Q: The target is the Gp5/Type VI secretion system Vgr protein OB-fold domain-containing protein from Moraxellaceae.

Target sequence: MNISEIIRRLENIVRFGSIDTVDLEKALCTVNLGDIKTAQLNWLNIRAGTDSSWDPPTSGERCIVFSPSGELAQGVVLFGIYSEDNPAPAQSENIKLRKFSDGTVIQYDTSSHVLKATLTDGGKVEINASGGITLNGNTTINGSLSTTQDITSKADVKAGNISLSNHKHIGVKGGGDTSGGPLL

Starting minibinder: SRELIELARRLIYRQTDQVEEVVKAAKKNGLPTETLEGIAKAIIDFLKEVAEELLELEEEEEEEEEEEDS

Co-folded model of the target and the binder:
């Protein structure tokens, strides 16, 4: 191997660049290194075994290409470097978050102990748990609640000041019998 | 030439340092590093191989310079 080839390979081992194109079907991307663009390369994932992740890079995202033999065509891409075009989404050591391109943010604040999910306008949350859902703590619903099954409480249910367990009906007299069901 | 050999030597040091710093930063941030450490080892092994080749090229340049001067 001549010295010019050695220098070429050495210069390619670790290269900084920006994501150029992303082929979602093949899960490959190209990288703009400034002077050249790479062939399609694999990107590193948090998991790529039986546990697997899908979080592809986007065009313009700053990245590193690792080429162990100095051949760029055999490189692997590590993305997720902040830049002026894609700055850090937070500035506090206490904030852990994921920010999505539609403006959705899922975060936890270790200083206030608040888990928050703020979806884009019109966003939805769906939870499918055939084993059930348990909520331990007071719950506030700003909106309607609909259920296909029974609601059971070990305590009271109130509509404004009307108690389900202790309400009365006006215009009736006490007797020995039970009344009919509630009027609709 | 000798200038190119010196450039290649500086690149070996730079790439060694960069690879070690990337692995160190990944560990500090709690990332799973097994794959990255494998890539880093492959790079370091290649750099050692190139360093040996540079010594051979440097010896050849010295022999050629001595023959021209004599």
């Amino acid at each position: 191997m001549n010295i010019s080839e050695i220098i070429r390979r050495l210069e390619n081992i670790v290269r900084f660049g920006s994501i150029d194109t992303v082929d979602l079907e093949k899960a490959l991307c190209t990288v703009n290194l400034g002077d050249i663009k790479t062939a399609q390369l694999n990107w590193l994932n948090i998991r790529a075994g039986t546990d697997s992740s899908w979080d592809p890079p986007t065009s313009g995202e700053r990245c590193i290409v690792f080429s162990p033999s100095g051949e760029l065509a055999q490189g692997v891409v590590l993305f997720g470097i902040y830049s002026e075009d894609n700055p850090a989404p937070a500035q506090s050591e206490n904030i852990k978050l994921r920010k999505f391109s539609d403006g959705t943010v899922i975060q936890y604040d270790t200083s206030s102990h608040v888990l928050k999910a703020t979806l884009t306008d019109g966003g939805k949350v769906e939870i499918n748990a055939s084993g059930g859902i348990t909520l331990n703590g007071n719950t506030t619903i700003n909106g309607s609640l609909s259920t296909t099954q029974d609601i059971t409480s070990k305590a009271d249910v109130k509509a404004g000041n009307i108690s389900l367990s202790n309400h009365k009906h006006i215009g009736v007299k006490g007797g020995g019998d039970t009344s009919g069901g509630p009027l609709l | 030439s000798r200038e190119l050999i010196e450039l290649a030597r500086r690149l070996i040091y730079r790439q060694t340092d960069q690879v070690e710093e990337v692995v160190k930063a990944a560990k500090k941030n709690g990332l799973p590093t097994e794959t990255l450490e494998g890539i880093a080892k492959a790079i370091i092994d290649f750099l050692k191989e190139v360093a040996e080749e540079l010594l051979e090229l440097e010896e050849e340049e010295e022999e050629e310079e001595e023959e021209e001067d004599s």

A: All structures and binding effects here come from computation rather than measurement.

Q: What happens in round one, with Ala42 to Glu in the binder's second helix?

A: Predicted affinity is about the same, so the starting design remains the running best. Alanine rests against the target's Pro68, and glutamate does too. The longer, charged side chain finds no new partner.

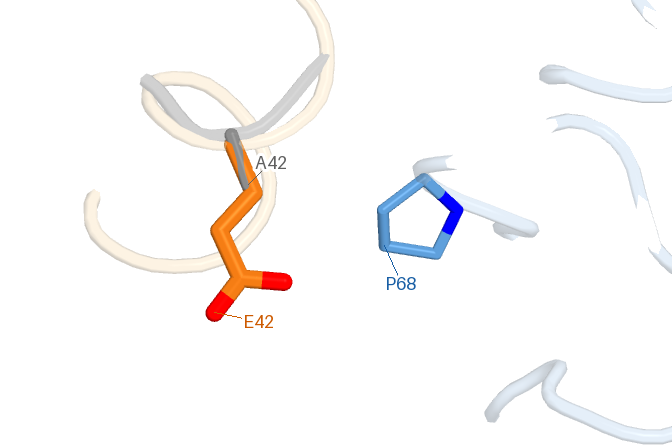
Ala42 to Glu beside the target's Pro68, with the old side chain gray, the new one orange and target residues blue. Dashes in these pictures mark polar contacts in a single prediction; the text goes by what most predictions agree on, which may be fewer bonds.

Q: And Ile5 to Val, in the first helix?

A: That is predicted to impair binding, and the edit is dropped. Ile5 lies against the target's Ile3, while the valine variant cannot be placed reliably on the target. Valine is one carbon shorter and may reach that hydrophobic partner less well.

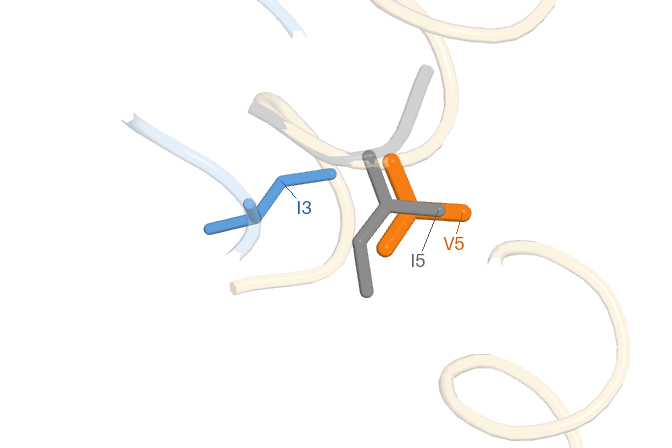
Ile5 to Val, shown with the target's Ile3.

Q: How does Leu57 to Lys fare, farther along the second helix?

A: It underperforms in silico and is set aside. Leu57 also touches the target's Ile3, and with lysine the binding geometry becomes uncertain. A positive charge may be unwelcome beside this nonpolar patch.

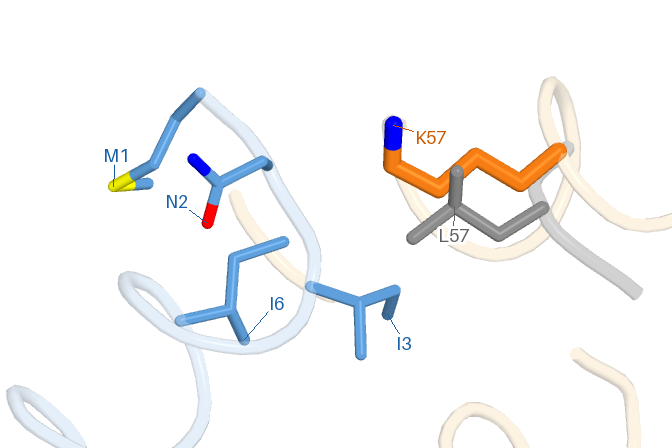
Leu57 to Lys near the target's Met1, Asn2, Ile3 and Ile6.

Q: Round four changes Leu11 to Phe in the first helix. What follows?

A: Predicted affinity decreases sharply, so leucine stays. It sits against Leu10 and Glu11 on the target's helix. The variant yields no trustworthy complex, but a rigid aromatic ring plausibly crowds a spot that fits leucine.

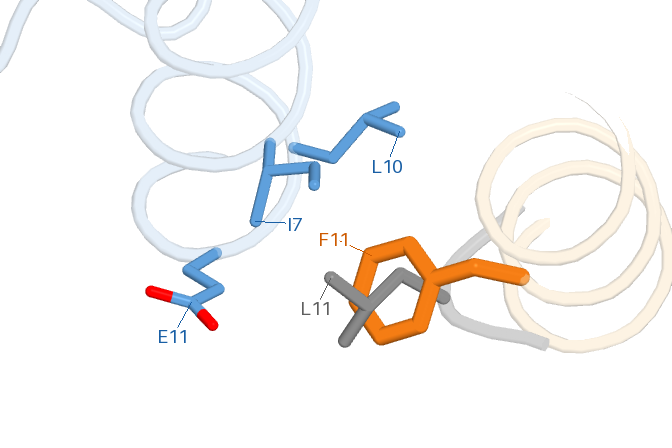
Leu11 to Phe with the target's Ile7, Leu10 and Glu11.

Q: What about Phe46 to Gln, Glu53 to Asp and Leu54 to Phe together?

A: This is expected to be a much weaker binder, and none of the edits is kept. In the running best, Phe46 lies against the target's Arg9, Ile13 and Ser69. Glu53 hydrogen bonds to the target's Met1 backbone and touches its Ile6, as does Leu54. The edits remove a ring, shorten an acid and add bulk along the second helix. Without a dependable model of the complex or separate variants, none can be singled out.

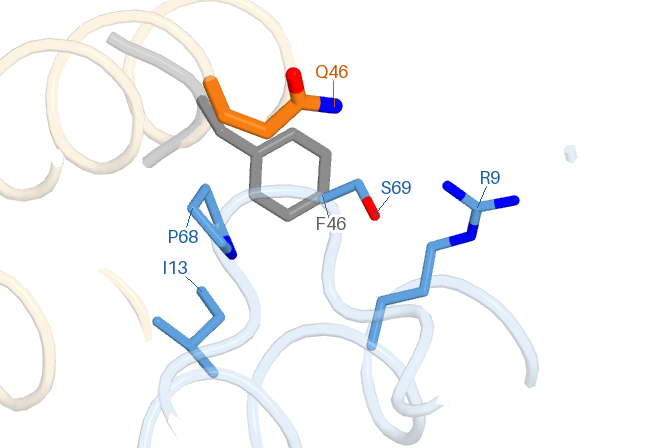
Phe46 to Gln among the target's Arg9, Ile13, Pro68 and Ser69.

Q: Round six combines Ile12 to Met, Glu53 to Ile and Leu57 to Gln. How does it compare?

A: Predicted affinity hardly moves, and the starting design stands. Met12 keeps the contact with the target's Leu10, and Gln57 the one with its Ile3. Ile53 still touches the target's Ile6 but loses Met1, hydrogen bond included, while the binder's Leu36 picks up the target's Leu44. That hydrogen bond looks dispensable here, although gains and losses could cancel.

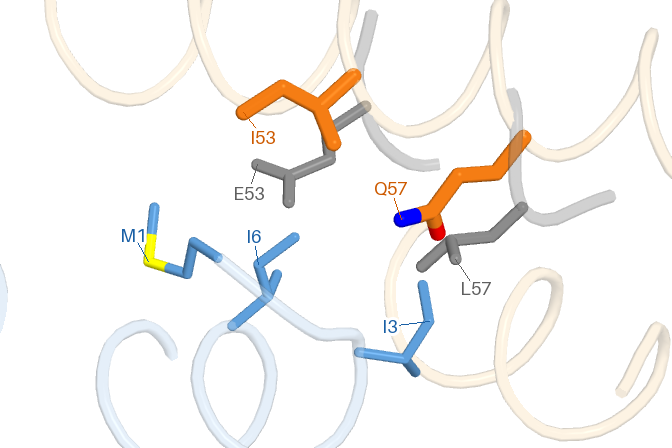
Glu53 to Ile and Leu57 to Gln beside the target's Met1, Ile3 and Ile6.

Q: What does Leu7 to Tyr do in the first helix?

A: Predicted affinity increases greatly, and this becomes the running best. Leucine only leans on the target's Ile7. Tyrosine preserves that contact and adds a hydrogen bond to the target's Glu11. A ring tipped with a hydroxyl appears well suited to a site where a hydrophobic residue neighbors an acidic one.

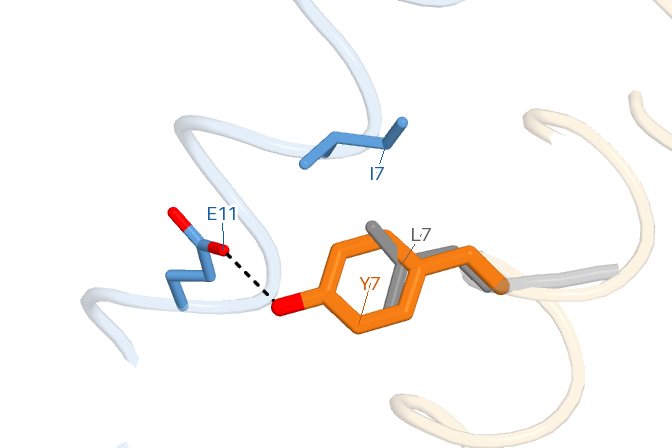
Leu7 to Tyr with the target's Ile7 and Glu11.

Q: With Tyr7 in place, what comes of the adjacent Ala8 to Leu?

A: It underperforms badly in silico, so alanine remains. Ala8 only grazes the target's Ile3, Ile6, Ile7 and Leu10, and the leucine variant has no credible bound arrangement. What resembles an empty hydrophobic pocket may be a tight spot where a small residue lets the helices approach.

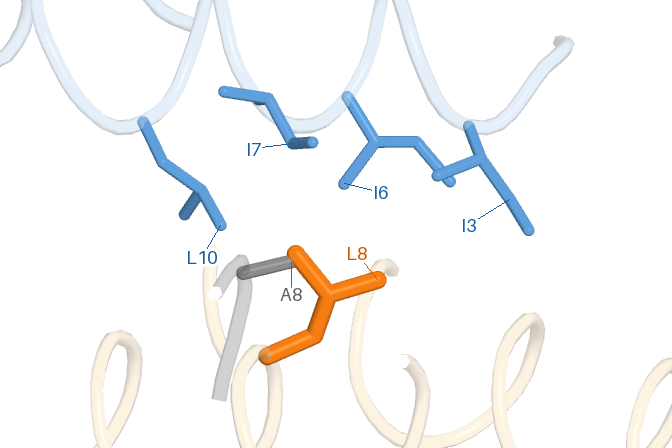
Ala8 to Leu facing the target's Ile3, Ile6, Ile7 and Leu10.

Q: Round nine brings Leu4 to Asp in the first helix, with Ile39 to Met and Ile43 to Ala in the second. What is the result?

A: The set is predicted to improve binding substantially, and all three edits enter the running best. Asp4 touches the target's Ile3 and Ile7, as leucine does. Ile39 meets only the target's Phe66, whereas the longer, flexible methionine also reaches Pro68 and Val76. Position 43 keeps the target's Pro68 and trades Ile13 for Phe66.

Elsewhere, the binder's Gln15 adds hydrogen bonds to the target backbone at Glu11 and Val14, its Gln18 meets Val14, and its Ile5 loses its hold on Ile3. The smaller Ala43 may let the binder settle closer while Met39 spreads over the target's strands, but no edit can take the credit alone.

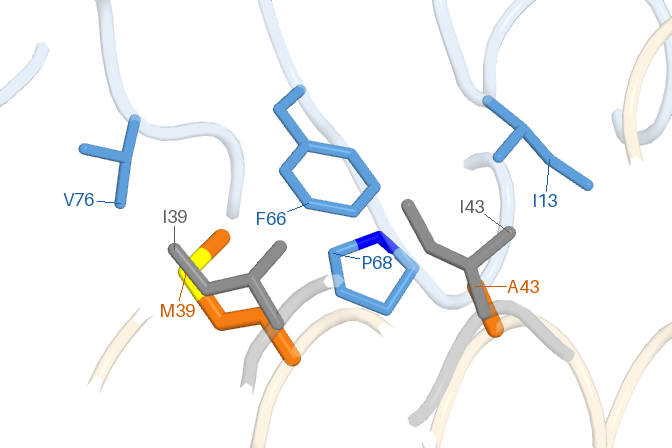
Ile39 to Met and Ile43 to Ala with the target's Ile13, Phe66, Pro68 and Val76.

Q: Does the charge reversal Glu52 to Lys, in the second helix, matter?

A: Predicted affinity is essentially unchanged, and the edit is not carried forward. Neither side chain makes lasting contact with the target, which probably explains the indifference to charge.

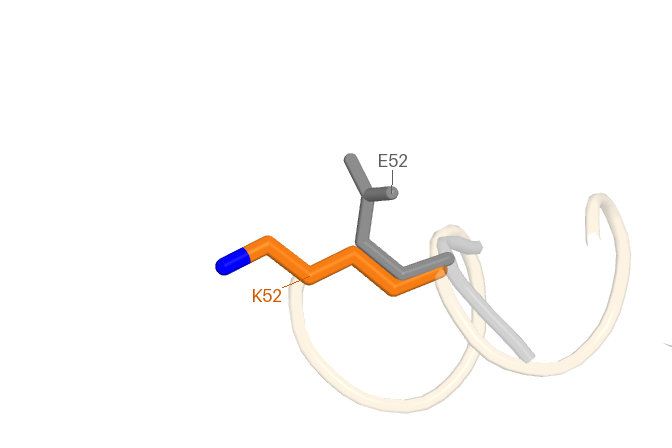
Glu52 to Lys, with no target residue close enough to be drawn.

Q: How about Asp4 to Tyr, Ile5 to Phe and Ala40 to Phe?

A: The variant performs about equally in silico, leaving the running best as it is. Tyr4 keeps the target's Ile7 but loses Ile3, which Phe5 now contacts. Phe40, like alanine, only skims the target's Phe66.

The binder's Val22, Val23 and Leu31 gain the target's Ile64, Phe66 and Leu44, respectively. Meanwhile, its Gln15 loses the hydrogen bond to Val14, and its Leu36 leaves Phe66 and Leu78. The added rings seem to redistribute contacts without net benefit.

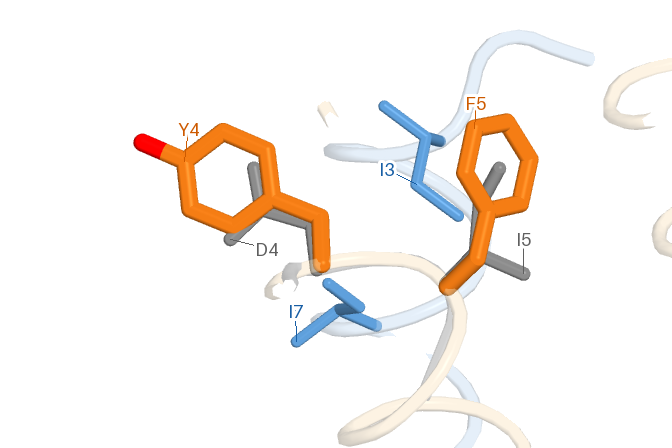
Asp4 to Tyr and Ile5 to Phe beside the target's Ile3 and Ile7.

Q: Round twelve makes Ile12 to Tyr, Val19 to Ile and Leu54 to Asn. Where does that land?

A: Predicted affinity is lower, and the set is discarded. Tyr12 retains little of isoleucine's contact with the target's Leu10. Ile19 adds the target's Ile13 to Phe66, and Asn54 stays against its Ile6, though with a polar amide in place of leucine's hydrocarbon.

The binder's Ile5 regains the target's Ile3, but Pro32 loses Leu44, Val50 loses Leu10, and Glu53 gives up its hydrogen bond to Met1. Poorer coverage of the target's Leu10 may contribute, though the edits' effects cannot be separated.

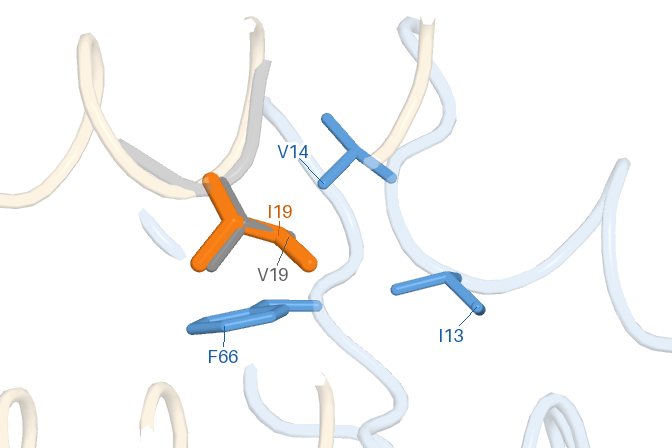
Val19 to Ile with the target's Ile13, Val14 and Phe66.

Q: What is the effect of Val50 to Thr, in the second helix?

A: No real change in binding is predicted, so valine stays. Threonine keeps valine's contact with the target's Leu10 and also touches Ile6. Their similar branched shapes probably make the hydroxyl tolerable.

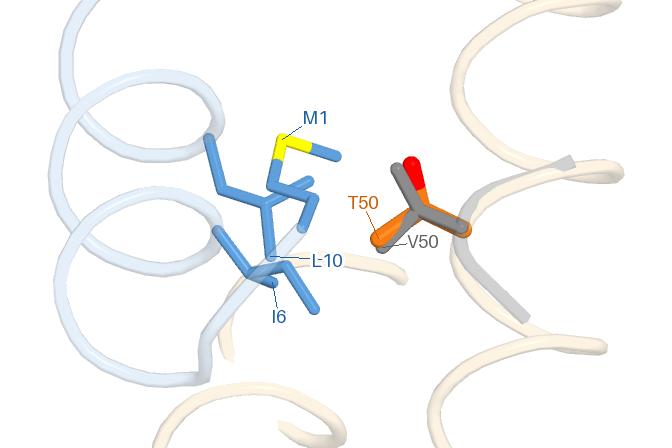
Val50 to Thr near the target's Met1, Ile6 and Leu10.

Q: And Leu57 to Ile?

A: It is expected to bind about as well, and leucine is retained. Leucine rests on the target's Ile3, while isoleucine merely brushes Met1, Ile3 and Ile6. The binder's Asp4 also loses Ile3. Close packing at position 57 thus seems optional, and the earlier lysine penalty may owe more to charge.

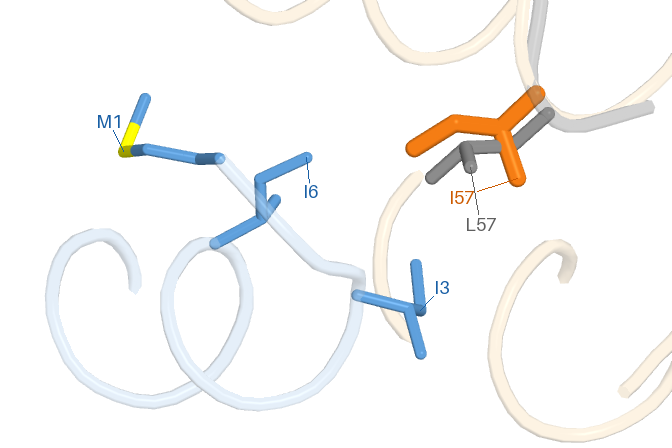
Leu57 to Ile beside the target's Met1, Ile3 and Ile6.

Q: What happens with Pro32 to Ile in the binder's loop, plus Leu36 to Phe and Leu57 to Trp?

A: Predicted affinity is far lower, and the edits are dropped. In the running best, Pro32 lies on the target's Leu44, Asn45 and Ile46, Leu36 on its Leu44, Phe66 and Leu78, and Leu57 on its Ile3. The variant's placement is unreliable. Losing proline's rigidity or adding large rings could each disturb the fit.

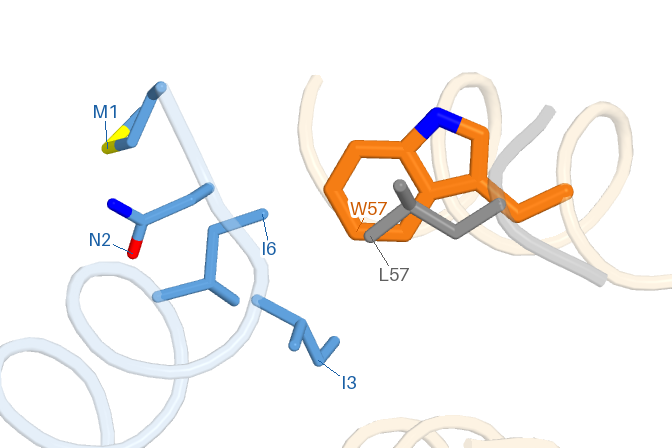
Leu57 to Trp near the target's Met1, Asn2, Ile3 and Ile6.

Q: Which design comes out best overall?

A: The round nine design, carrying Asp4, Tyr7, Met39 and Ala43. It has a confidently modelled interface and is expected to be a much stronger binder than the start.

Its sequence: SREDIEYARRLIYRQTDQVEEVVKAAKKNGLPTETLEGMAKAAIDFLKEVAEELLELEEEEEEEEEEEDS

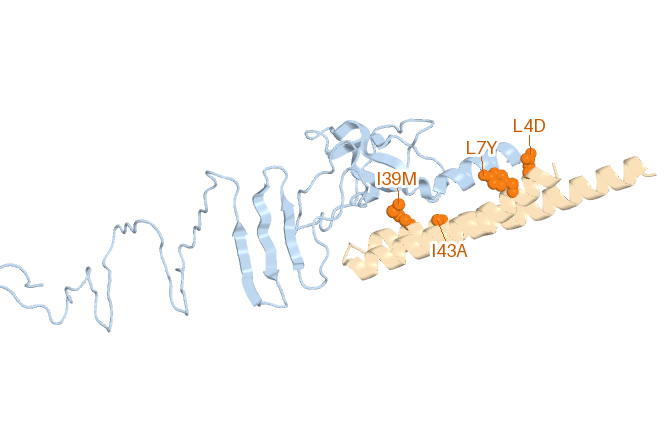
The whole final complex, target pale blue and binder pale orange, with side chains that differ from the start as orange spheres.

Q: What does this target want from a binder?

A: The predictions favor hydrophobic coverage with well-placed hydrogen bonds. Against the target's helix, they favor binder Tyr7 spanning Ile7 and Glu11, a small residue at 8, and aliphatic Leu11 and Ile12 against Leu10. Binder Gln15 bonds to the target backbone, while Phe46, Leu47, Val50 and Leu54 cover the target's Ile13, Leu10 and Ile6.

Around the target's Phe66 and Pro68, they favor flexible Met39 with small Ala43, a pairing seen only alongside Asp4. The binder's Pro32 and Leu36 extend the interface to the target's Leu44. Binder positions 42, 50 and 52 tolerate the polar replacements tried.

The predictions argue against added bulk at binder positions 8 and 11, lysine at 57, and valine at 5 in the starting design. Replacing Pro32, Leu36, Phe46 or Leu54 also warrants caution, though that evidence comes only from combined edits.